The target is bacterial large ribosomal subunit protein bL21.

Target sequence: MYAIVESGGKQYKVQEGELFRVELLKSEEGSTLDISDVLAVVDGDNFKFGTPRVEGAKVVCSVLKHDKAKKILVFKYKPKKNYRRKQGHRQPYTLLKVEKIEA

Starting nanobody, numbered sequentially along its chain: EVQLVESGGGLVQPGGSLRLSCAASGYTISRLLTGWYRQAPGKGREFVAAISTAGFTLYADSVKGRFTISRDNSKNTVYLQMNSLRAEDTAVYYCAAVNPRSSSKIYWGQGTQVTVSS

This is the structural model for those sequences.
């Protein structure tokens, strides 16, 4: 069973037992949360479109941690001085575990 | 209003291939959750494949590994590549779409016939 869910304006394809990263949430680490923004559910040969959401569907998740993604380098170039500067950026995220897809 | 027009159906031998097209008008296809359904005579309409606005693909177990859904935004079109066709794939194939941001309505095409026969 798979679902397409939306969190923080982004979509994710998930199934039970899967770990996935979403945009940072305010939920406490160790808590359980439900994602009710379910756009689609596939169960074998059965499919439900959301119109715009699948009514009564939810993805039950455990909040494992809040952290920051791997550091990326943002290059800055100042042409007049012909020098370079590196800037680090780490995107905040929440790590979720899919405990159950209810559809 | 969103309009969907299917094409590419036809008669093909078992083991053959067809590519179906679903051309959208009245809205940008990349902003729609779009899928394919099929209906054989005397049976209900069944799911085949879907592609999300973000490009995630979903397949019915019965077609997984044989069918591929894809989207070409420059042509405002979703495709269904059907390989290794079998007699049981014979059906009218319908394109369907939902605007996940603004509509509770499912938009349907008129359907295109696929016949797999010797």
């Amino acid at each position: 069973m798979y679902a397409i869910v939306e969190s923080g304006g982004k979509q994710y394809k998930v199934q039970e037992g899967e770990l996935f990263r979403v945009e940072l949430l305010k939920s406490e680490e160790g808590s359980t949360l439900d994602i009710s923004d379910v756009l689609a559910v596939v169960d074998g040969d059965n499919f439900k479109f959301g119109t715009p959401r699948v009514e009564g569907a939810k993805v039950v998740c455990s909040v494992l941690k809040h952290d920051k993604a791997k550091k990326i380098l943002v290059f800055k170039y100042k042409p007049k001085k012909n020098y370079r500067r590196k800037q680090g950026h780490r995107q905040p995220y929440t790590l979720l575990k899919v405990e159950k897809i209810e559809a | 209003e969103v309009q969907l027009v299917e094409s590419g159906g036809g008669l093909v031998q078992p083991g053959g291939s067809l590519r179906l097209s679903c051309a959208a008008s009245g809205y940008t296809i990349s902003r729609l959750l779009t899928g394919w359904y099929r209906q054989a005579p005397g049976k209900g309409r069944e799911f085949v494949a879907a592609i999300s606005t973000a490009g995630f693909t979903l397949y019915a177990d019965s077609v997984k590994g044989r069918f591929t859904i894809s989207r070409d935004n420059s042509k405002n079109t979703v495709y269904l590549q059907m390989n290794s066709l079998r007699a049981e794939d014979t059906a009218v194939y319908y394109c369907a779409a939902v605007n996940p941001r603004s509509s509770s309505k499912i938009y349907w095409g008129q359907g295109t016939q696929v016949t797999v026969s010797s």

The structures and binding effects described here, however plausible, are computed predictions rather than measurements.

Problem: Would you expect the nanobody mutations A54Q and Y59V to help it engage the target?

Solution: No, they should hinder engagement. In CDR2, A54 rests against target Q11 and hydrogen-bonds to it through the backbone, while Y59 only grazes the target. The variant cannot be placed reliably, so the cause is unclear. The starting design remains the parent, the best design so far, on which the next round builds.

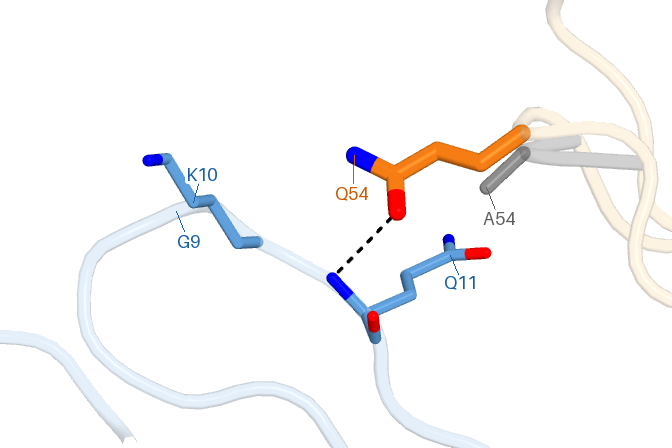
A54Q near target G9, K10 and Q11, with the old side chain gray, the new one orange and target residues blue. In every panel, a dashed line is a polar contact in that particular model; a bond that most other predictions lack is treated as absent in the text.

Problem: What happens to binding when the nanobody carries S52H and F56W?

Solution: Predicted binding deteriorates sharply. In the parent's CDR2, S52 hydrogen-bonds to target Q11, and F56 lies across target I4, Q11, Y12 and K13. Both replacements are larger and may crowd this patch, though no dependable pose emerges to show it.

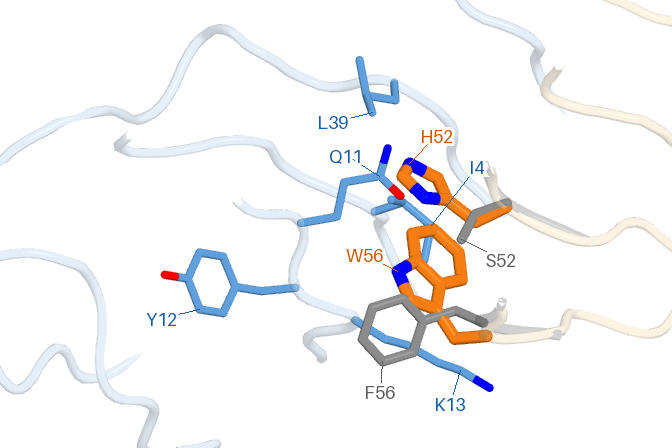
F56W and S52H laid onto the parent's pose, beside target I4, Q11, Y12 and K13.

Problem: Is combining S52T, L58I, V98L and S104Y deleterious to binding?

Solution: Yes, it is predicted to be highly deleterious. The parent's L58, in CDR2, meets target I4, K13, V42 and F47. In CDR3, V98 touches target F49 and T51, and S104 also touches T51. Branching near the backbone at 52 and 58 may fit poorly, but the variant's placement is uncertain.

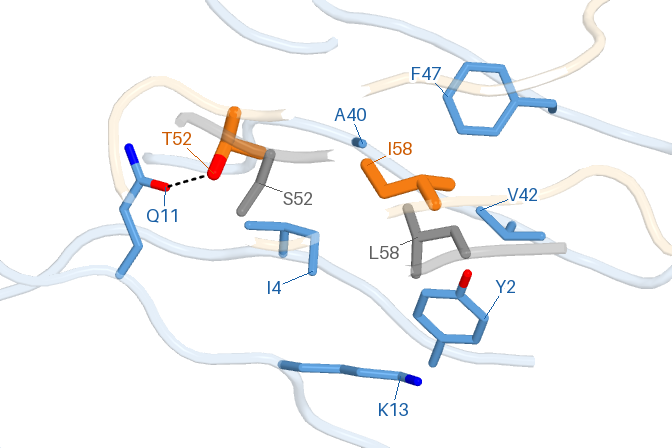
L58I and S52T among target I4, Q11, V42 and F47.

Problem: Relative to the parent, would just S52T and S104Y be expected to raise or lower binding?

Solution: Lower it, most likely. Again there is no trustworthy pose. The predicted loss is milder than in the previous round, suggesting that L58I, V98L or both added to the harm there.

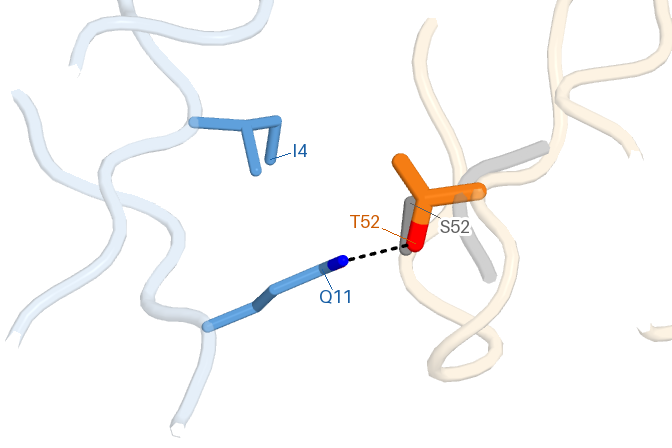
S52T beside target I4 and Q11.

Problem: May I ask whether A50N, T53Q, L58W and Y59E are bad news for binding?

Solution: Yes, the prediction is bad news. The parent's A50 and L58 both lean on target F47, and its T53 hydrogen-bonds to target Q11. Polar asparagine and bulky tryptophan may suit the surface around F47 poorly, but without a reliable complex this is conjecture.

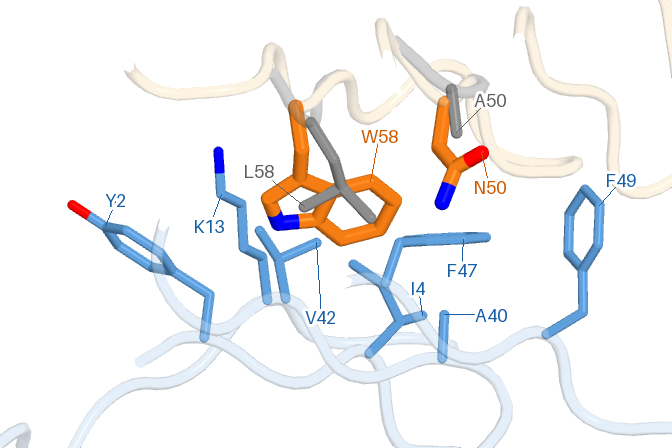
L58W and A50N laid onto the parent's pose, near target I4, V42, F47 and F49.

Problem: Would you expect T53I, F56Y, L58D and S104Y to help the binder engage?

Solution: No, they should hinder engagement severely. Isoleucine cannot make T53's side-chain hydrogen bond to target Q11, and aspartate at 58 brings a charge to a largely hydrophobic patch. Either could be costly, though the variant finds no convincing position on the target.

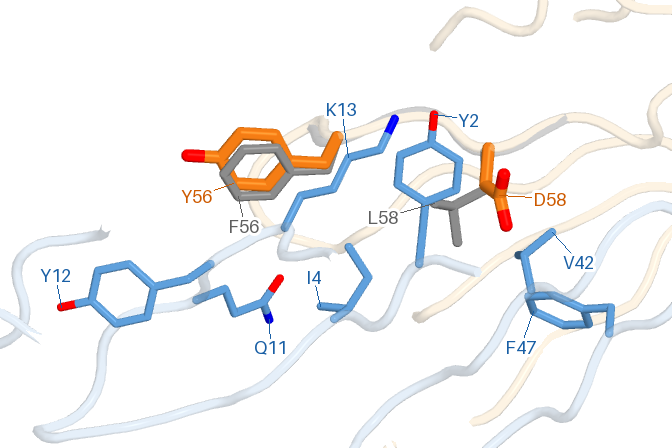
F56Y and L58D laid onto the parent's pose, near target I4, K13, V42 and F47.

Problem: What happens to binding when the nanobody carries L33M and L58M?

Solution: Predicted binding improves greatly, and this variant becomes the parent. In CDR1, residue 33 moves from target F49 to L39 and A40. Residue 58 keeps target I4 and V42 but trades K13 and F47 for Y2, and the backbone of binder Y59 gains a hydrogen bond to that same Y2.

Flexible, unbranched methionine may follow these hydrophobic strands better than leucine does. The gain comes even though binder Y37, A96 and I106 lose touch with target F47, F49 and T51, respectively. Neither mutation can take sole credit.

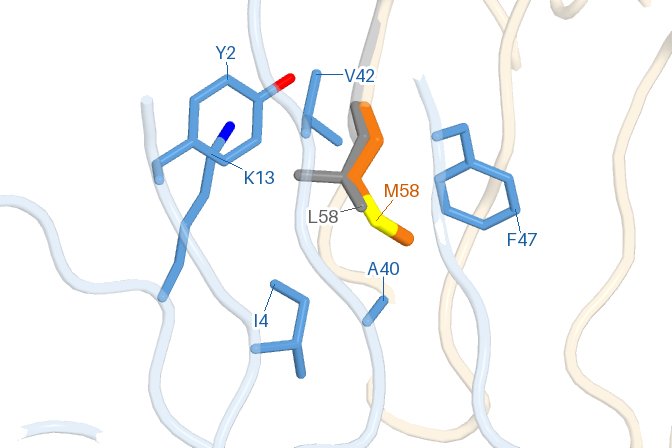
L58M among target Y2, I4, V42 and F47.

Problem: Is the pair T53L and F56I deleterious to binding?

Solution: Yes, the modelled effect is strongly deleterious. Binder L53 loses threonine's hydrogen bond and only brushes target Q11. I56 reaches the same target residues as F56, though perhaps less snugly than a broad aromatic ring. Either change could explain the loss.

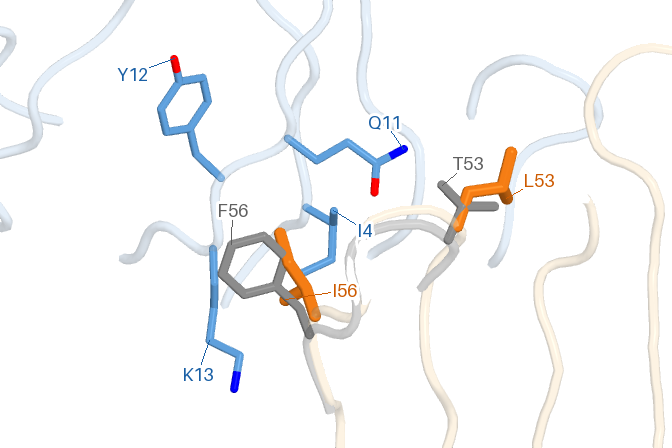
F56I and T53L beside target I4, Q11, Y12 and K13.

Problem: Would M33F, S52T, M58L and R101Y be expected to raise or lower binding relative to the parent?

Solution: Lower it, most likely by a lot. Binder F33 reaches target Q11, L39 and F49, T52 adds target I4, and L58 adds target F47. In CDR3, Y101 hydrogen-bonds to target E6. Although residue 33 leaves target A40 and V98 leaves target T51, the contacts do not explain so large a decline.

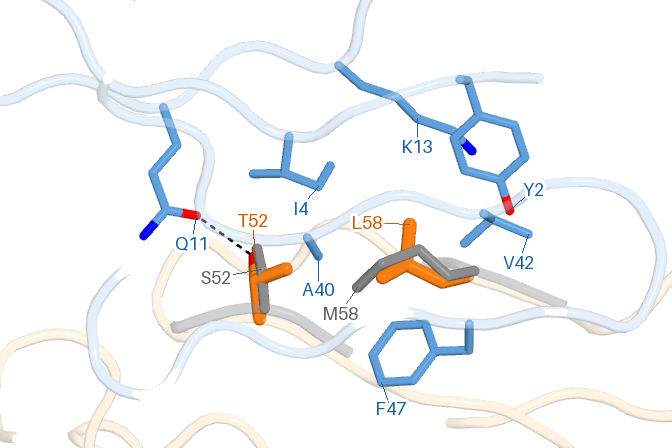
M58L and S52T near target Y2, I4, Q11, V42 and F47.

Problem: If you don't mind my asking, are Y59L and S104N bad news for binding?

Solution: No, the prediction is neither good nor bad, and the parent stays. Binder residue 59 bonds to target Y2 through its backbone, which leucine preserves. N104 sits against target T51 as serine did. Both positions seem to allow some variation.

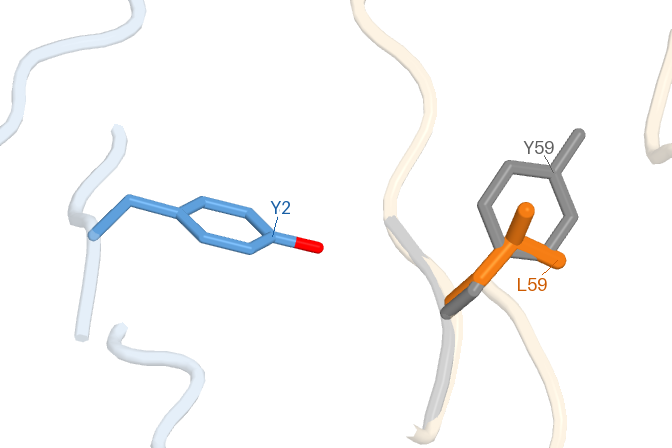
Y59L beside target Y2.

Problem: Would you expect Y59N, P100I, R101Y and S103N to help the binder engage?

Solution: Yes, they should help, and all pass into the new parent. In CDR3, P100 and R101 only skimmed the target. Now I100 settles against target L39 and G50, while Y101 hydrogen-bonds to target E6 and rests on P52. Binder N59 keeps the backbone bond to target Y2, and N103 makes no lasting contact.

Positions 100 and 101 are therefore the likeliest contributors, apparently outweighing the contacts that binder M33 and V98 lose with target L39 and T51.

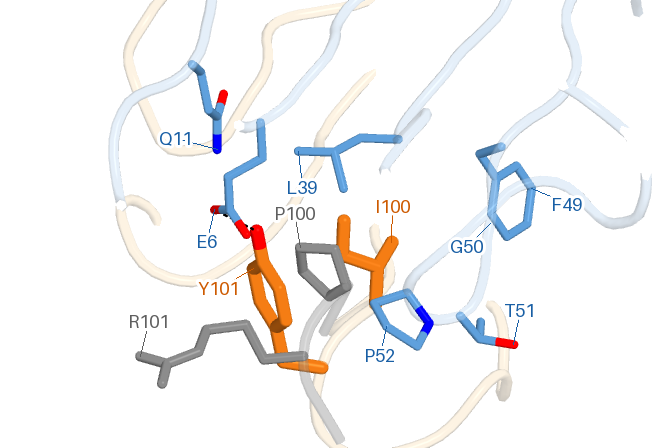
P100I and R101Y near target E6, L39, G50 and P52.

Problem: What happens to binding with A54Q, F56W, M58V and I106Y?

Solution: Predicted binding deteriorates steeply. Binder Q54 gains hydrogen bonds to the target backbone at G9 and Q11, W56 at Q11, and Y106 at F49. However, binder I100 loses target G50, and Y101 loses target P52. The larger side chains, with a shorter one at 58, may shift how the nanobody sits. Extra hydrogen bonds need not make a better design.

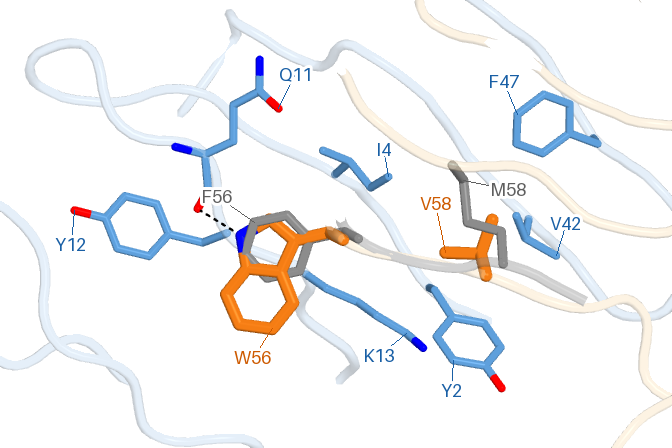
M58V and F56W among target Y2, I4, Q11, K13 and V42.

Problem: Is the set S52T, M58L, I100P and S102A deleterious to binding?

Solution: Yes, it is predicted to be very deleterious. Proline at 100 gives up isoleucine's packing against target L39 and G50, a plausible cost. Binder T52 keeps its bond to target Q11 and adds I4, L58 has the same neighbors as methionine, and residue 102 still makes no steady contact.

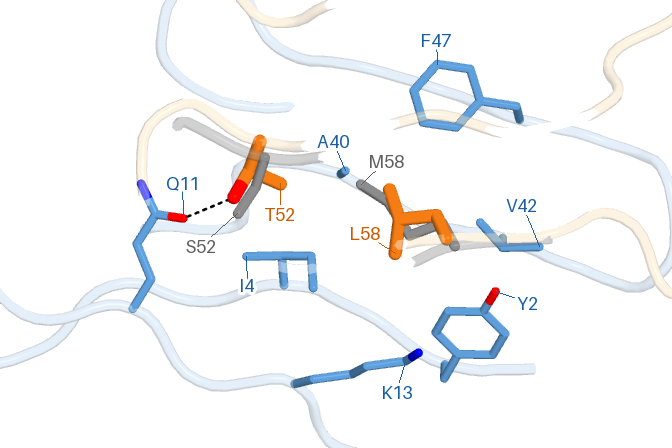
M58L and S52T beside target Y2, I4, Q11 and V42.

Problem: Relative to the parent, would M58L and Y101R be expected to raise or lower binding?

Solution: Lower it, most likely by a wide margin. Binder L58 trades target Y2 for K13, and N59 loses its backbone bond to target Y2. R101 forms a salt bridge with target E6 but approaches the target's positively charged R53, while binder I100 lets go of target L39 and G50. Repulsion and lost packing may outweigh the salt bridge.

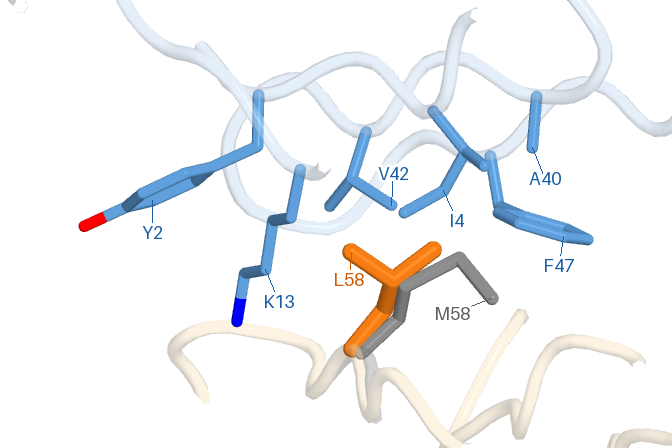
M58L among target Y2, I4, K13, V42 and F47.

Problem: May I ask whether V98I and I106V are bad news for binding?

Solution: No, the prediction is good news, and this variant becomes the parent. Both CDR3 positions press on target F49 before and after, and binder I100 now also reaches target P52. Adding a carbon at 98 and removing one at 106 may refine the fit around the aromatic ring while keeping it hydrophobic.

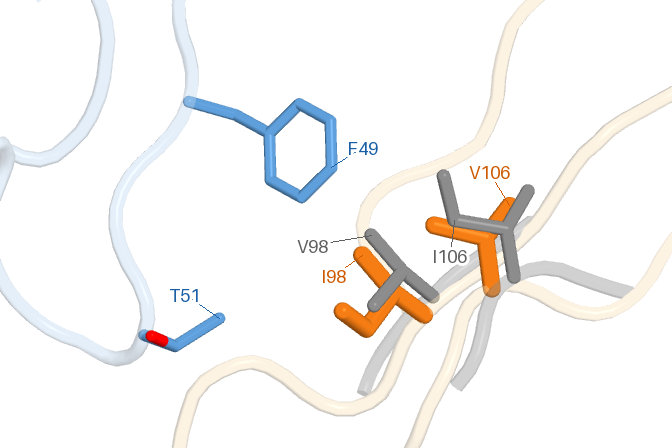
V98I and I106V beside target F49 and T51.

Problem: Would you expect S52A, A54M, F56L and Y101F to help the binder engage?

Solution: No, they should hinder engagement. Removing the hydroxyls at 52 and 101 removes their hydrogen bonds to target Q11 and E6. Binder F101 has no stable contact, and I100 slips off target L39 and G50. L56 retains its neighbors and M54 adds target K10, apparently without compensating.

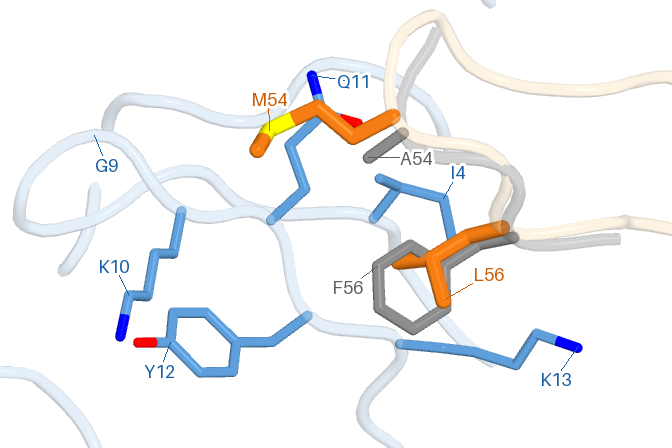
F56L and A54M near target I4, K10, Q11, Y12 and K13.

Problem: What happens to binding when the nanobody carries N59Y and I100P?

Solution: Predicted binding deteriorates. Binder P100 makes a backbone hydrogen bond to target R53 but abandons L39, G50 and P52, and Y101 also loses target P52. Since Y59 preserves the bond to target Y2, losing the isoleucine is the likelier cause.

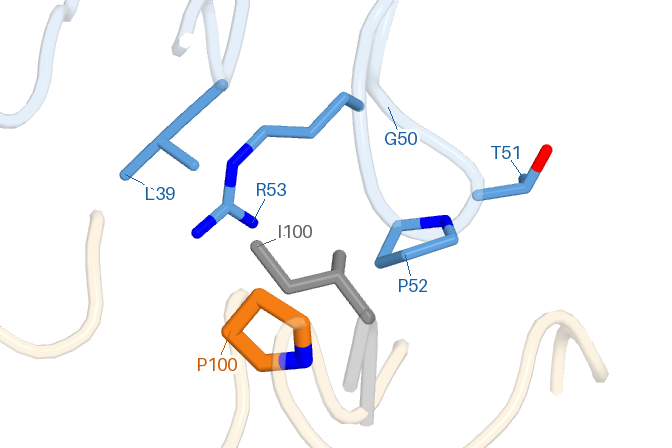
I100P beside target L39, G50, P52 and R53.

Problem: Is combining S52T, M58L, I100P and N103G deleterious to binding?

Solution: Yes, the computed effect is severely deleterious. CDR3 again loses its packing at 100 and 101, while 103 stays marginal. Binder T52 and L58 add contacts with target I4 and F47, respectively. The decline exceeds the previous round's, hinting that these branched side chains fit poorly, although their contacts do not show why.

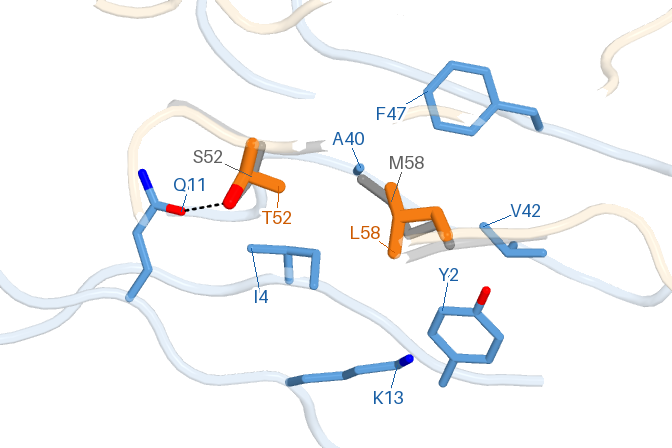
M58L and S52T among target I4, Q11, V42 and F47.

Problem: Would A54G, M58I, I98L and I100Y be expected to raise or lower binding relative to the parent?

Solution: Lower it, most likely by a great deal. These mutations reshape the side chains facing target Q11, the Y2/I4/V42 patch, F49 and the L39/G50/P52 patch, respectively. No credible pose results, so the damage cannot be traced to any one site.

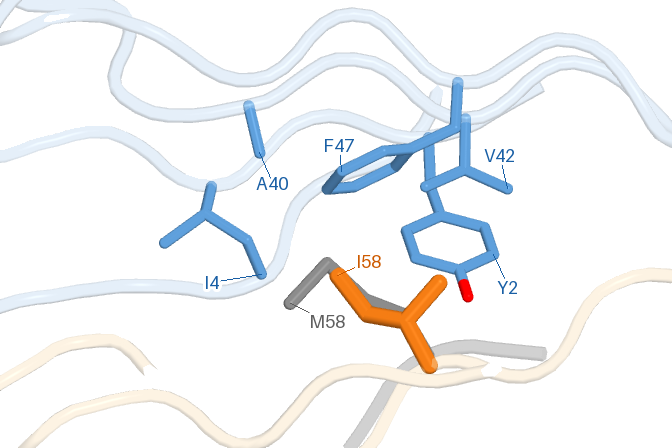
M58I near target Y2, I4, A40, V42 and F47.

The best design overall is the parent formed in the V98I and I106V round. It carries L33M, L58M, Y59N, V98I, P100I, R101Y, S103N and I106V. Its interface is modelled with confidence, and it is predicted to bind far better than the starting nanobody.

Final sequence: EVQLVESGGGLVQPGGSLRLSCAASGYTISRLMTGWYRQAPGKGREFVAAISTAGFTMNADSVKGRFTISRDNSKNTVYLQMNSLRAEDTAVYYCAAINIYSNSKVYWGQGTQVTVSS

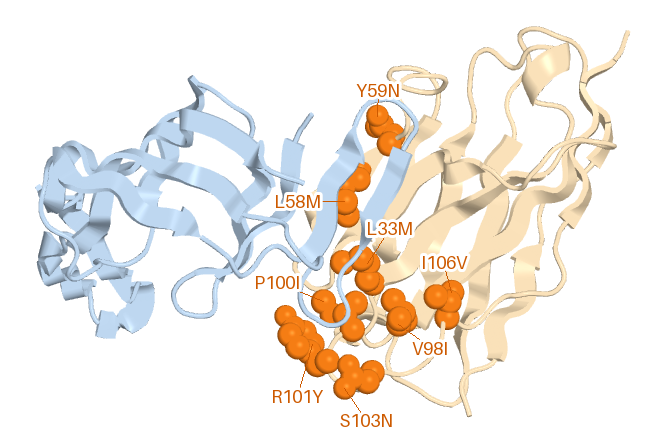
The final complex, with the target pale blue, the binder pale orange and side chains that differ from the start as orange spheres.

Against bL21, the predictions favor well-fitted hydrophobic side chains over the target's strands. Methionine at binder position 58 covers target Y2, I4 and V42, and methionine at 33 meets target L39. In CDR3, I98 and V106 share target F49, while I100 covers target L39, G50 and P52. These preferences are inferred from mutations made in groups.

Around that packing, the favored design keeps small hydroxyl side chains at 52 and 53 for target Q11, phenylalanine at 56 across target I4 and Q11 to K13, and tyrosine at 101 for target E6. It also retains framework contacts that were never varied: binder F47 against target V42 and F47, and binder residues 60 to 62 against the target's G44 and D45 loop. Position 59 bonds through its backbone and seems more permissive.

The predictions disfavor combinations that replace binder S52, T53, A54 or F56, put a branched, bulky or charged residue at 58, or restore proline at 100 or arginine at 101, even when those combinations add contacts.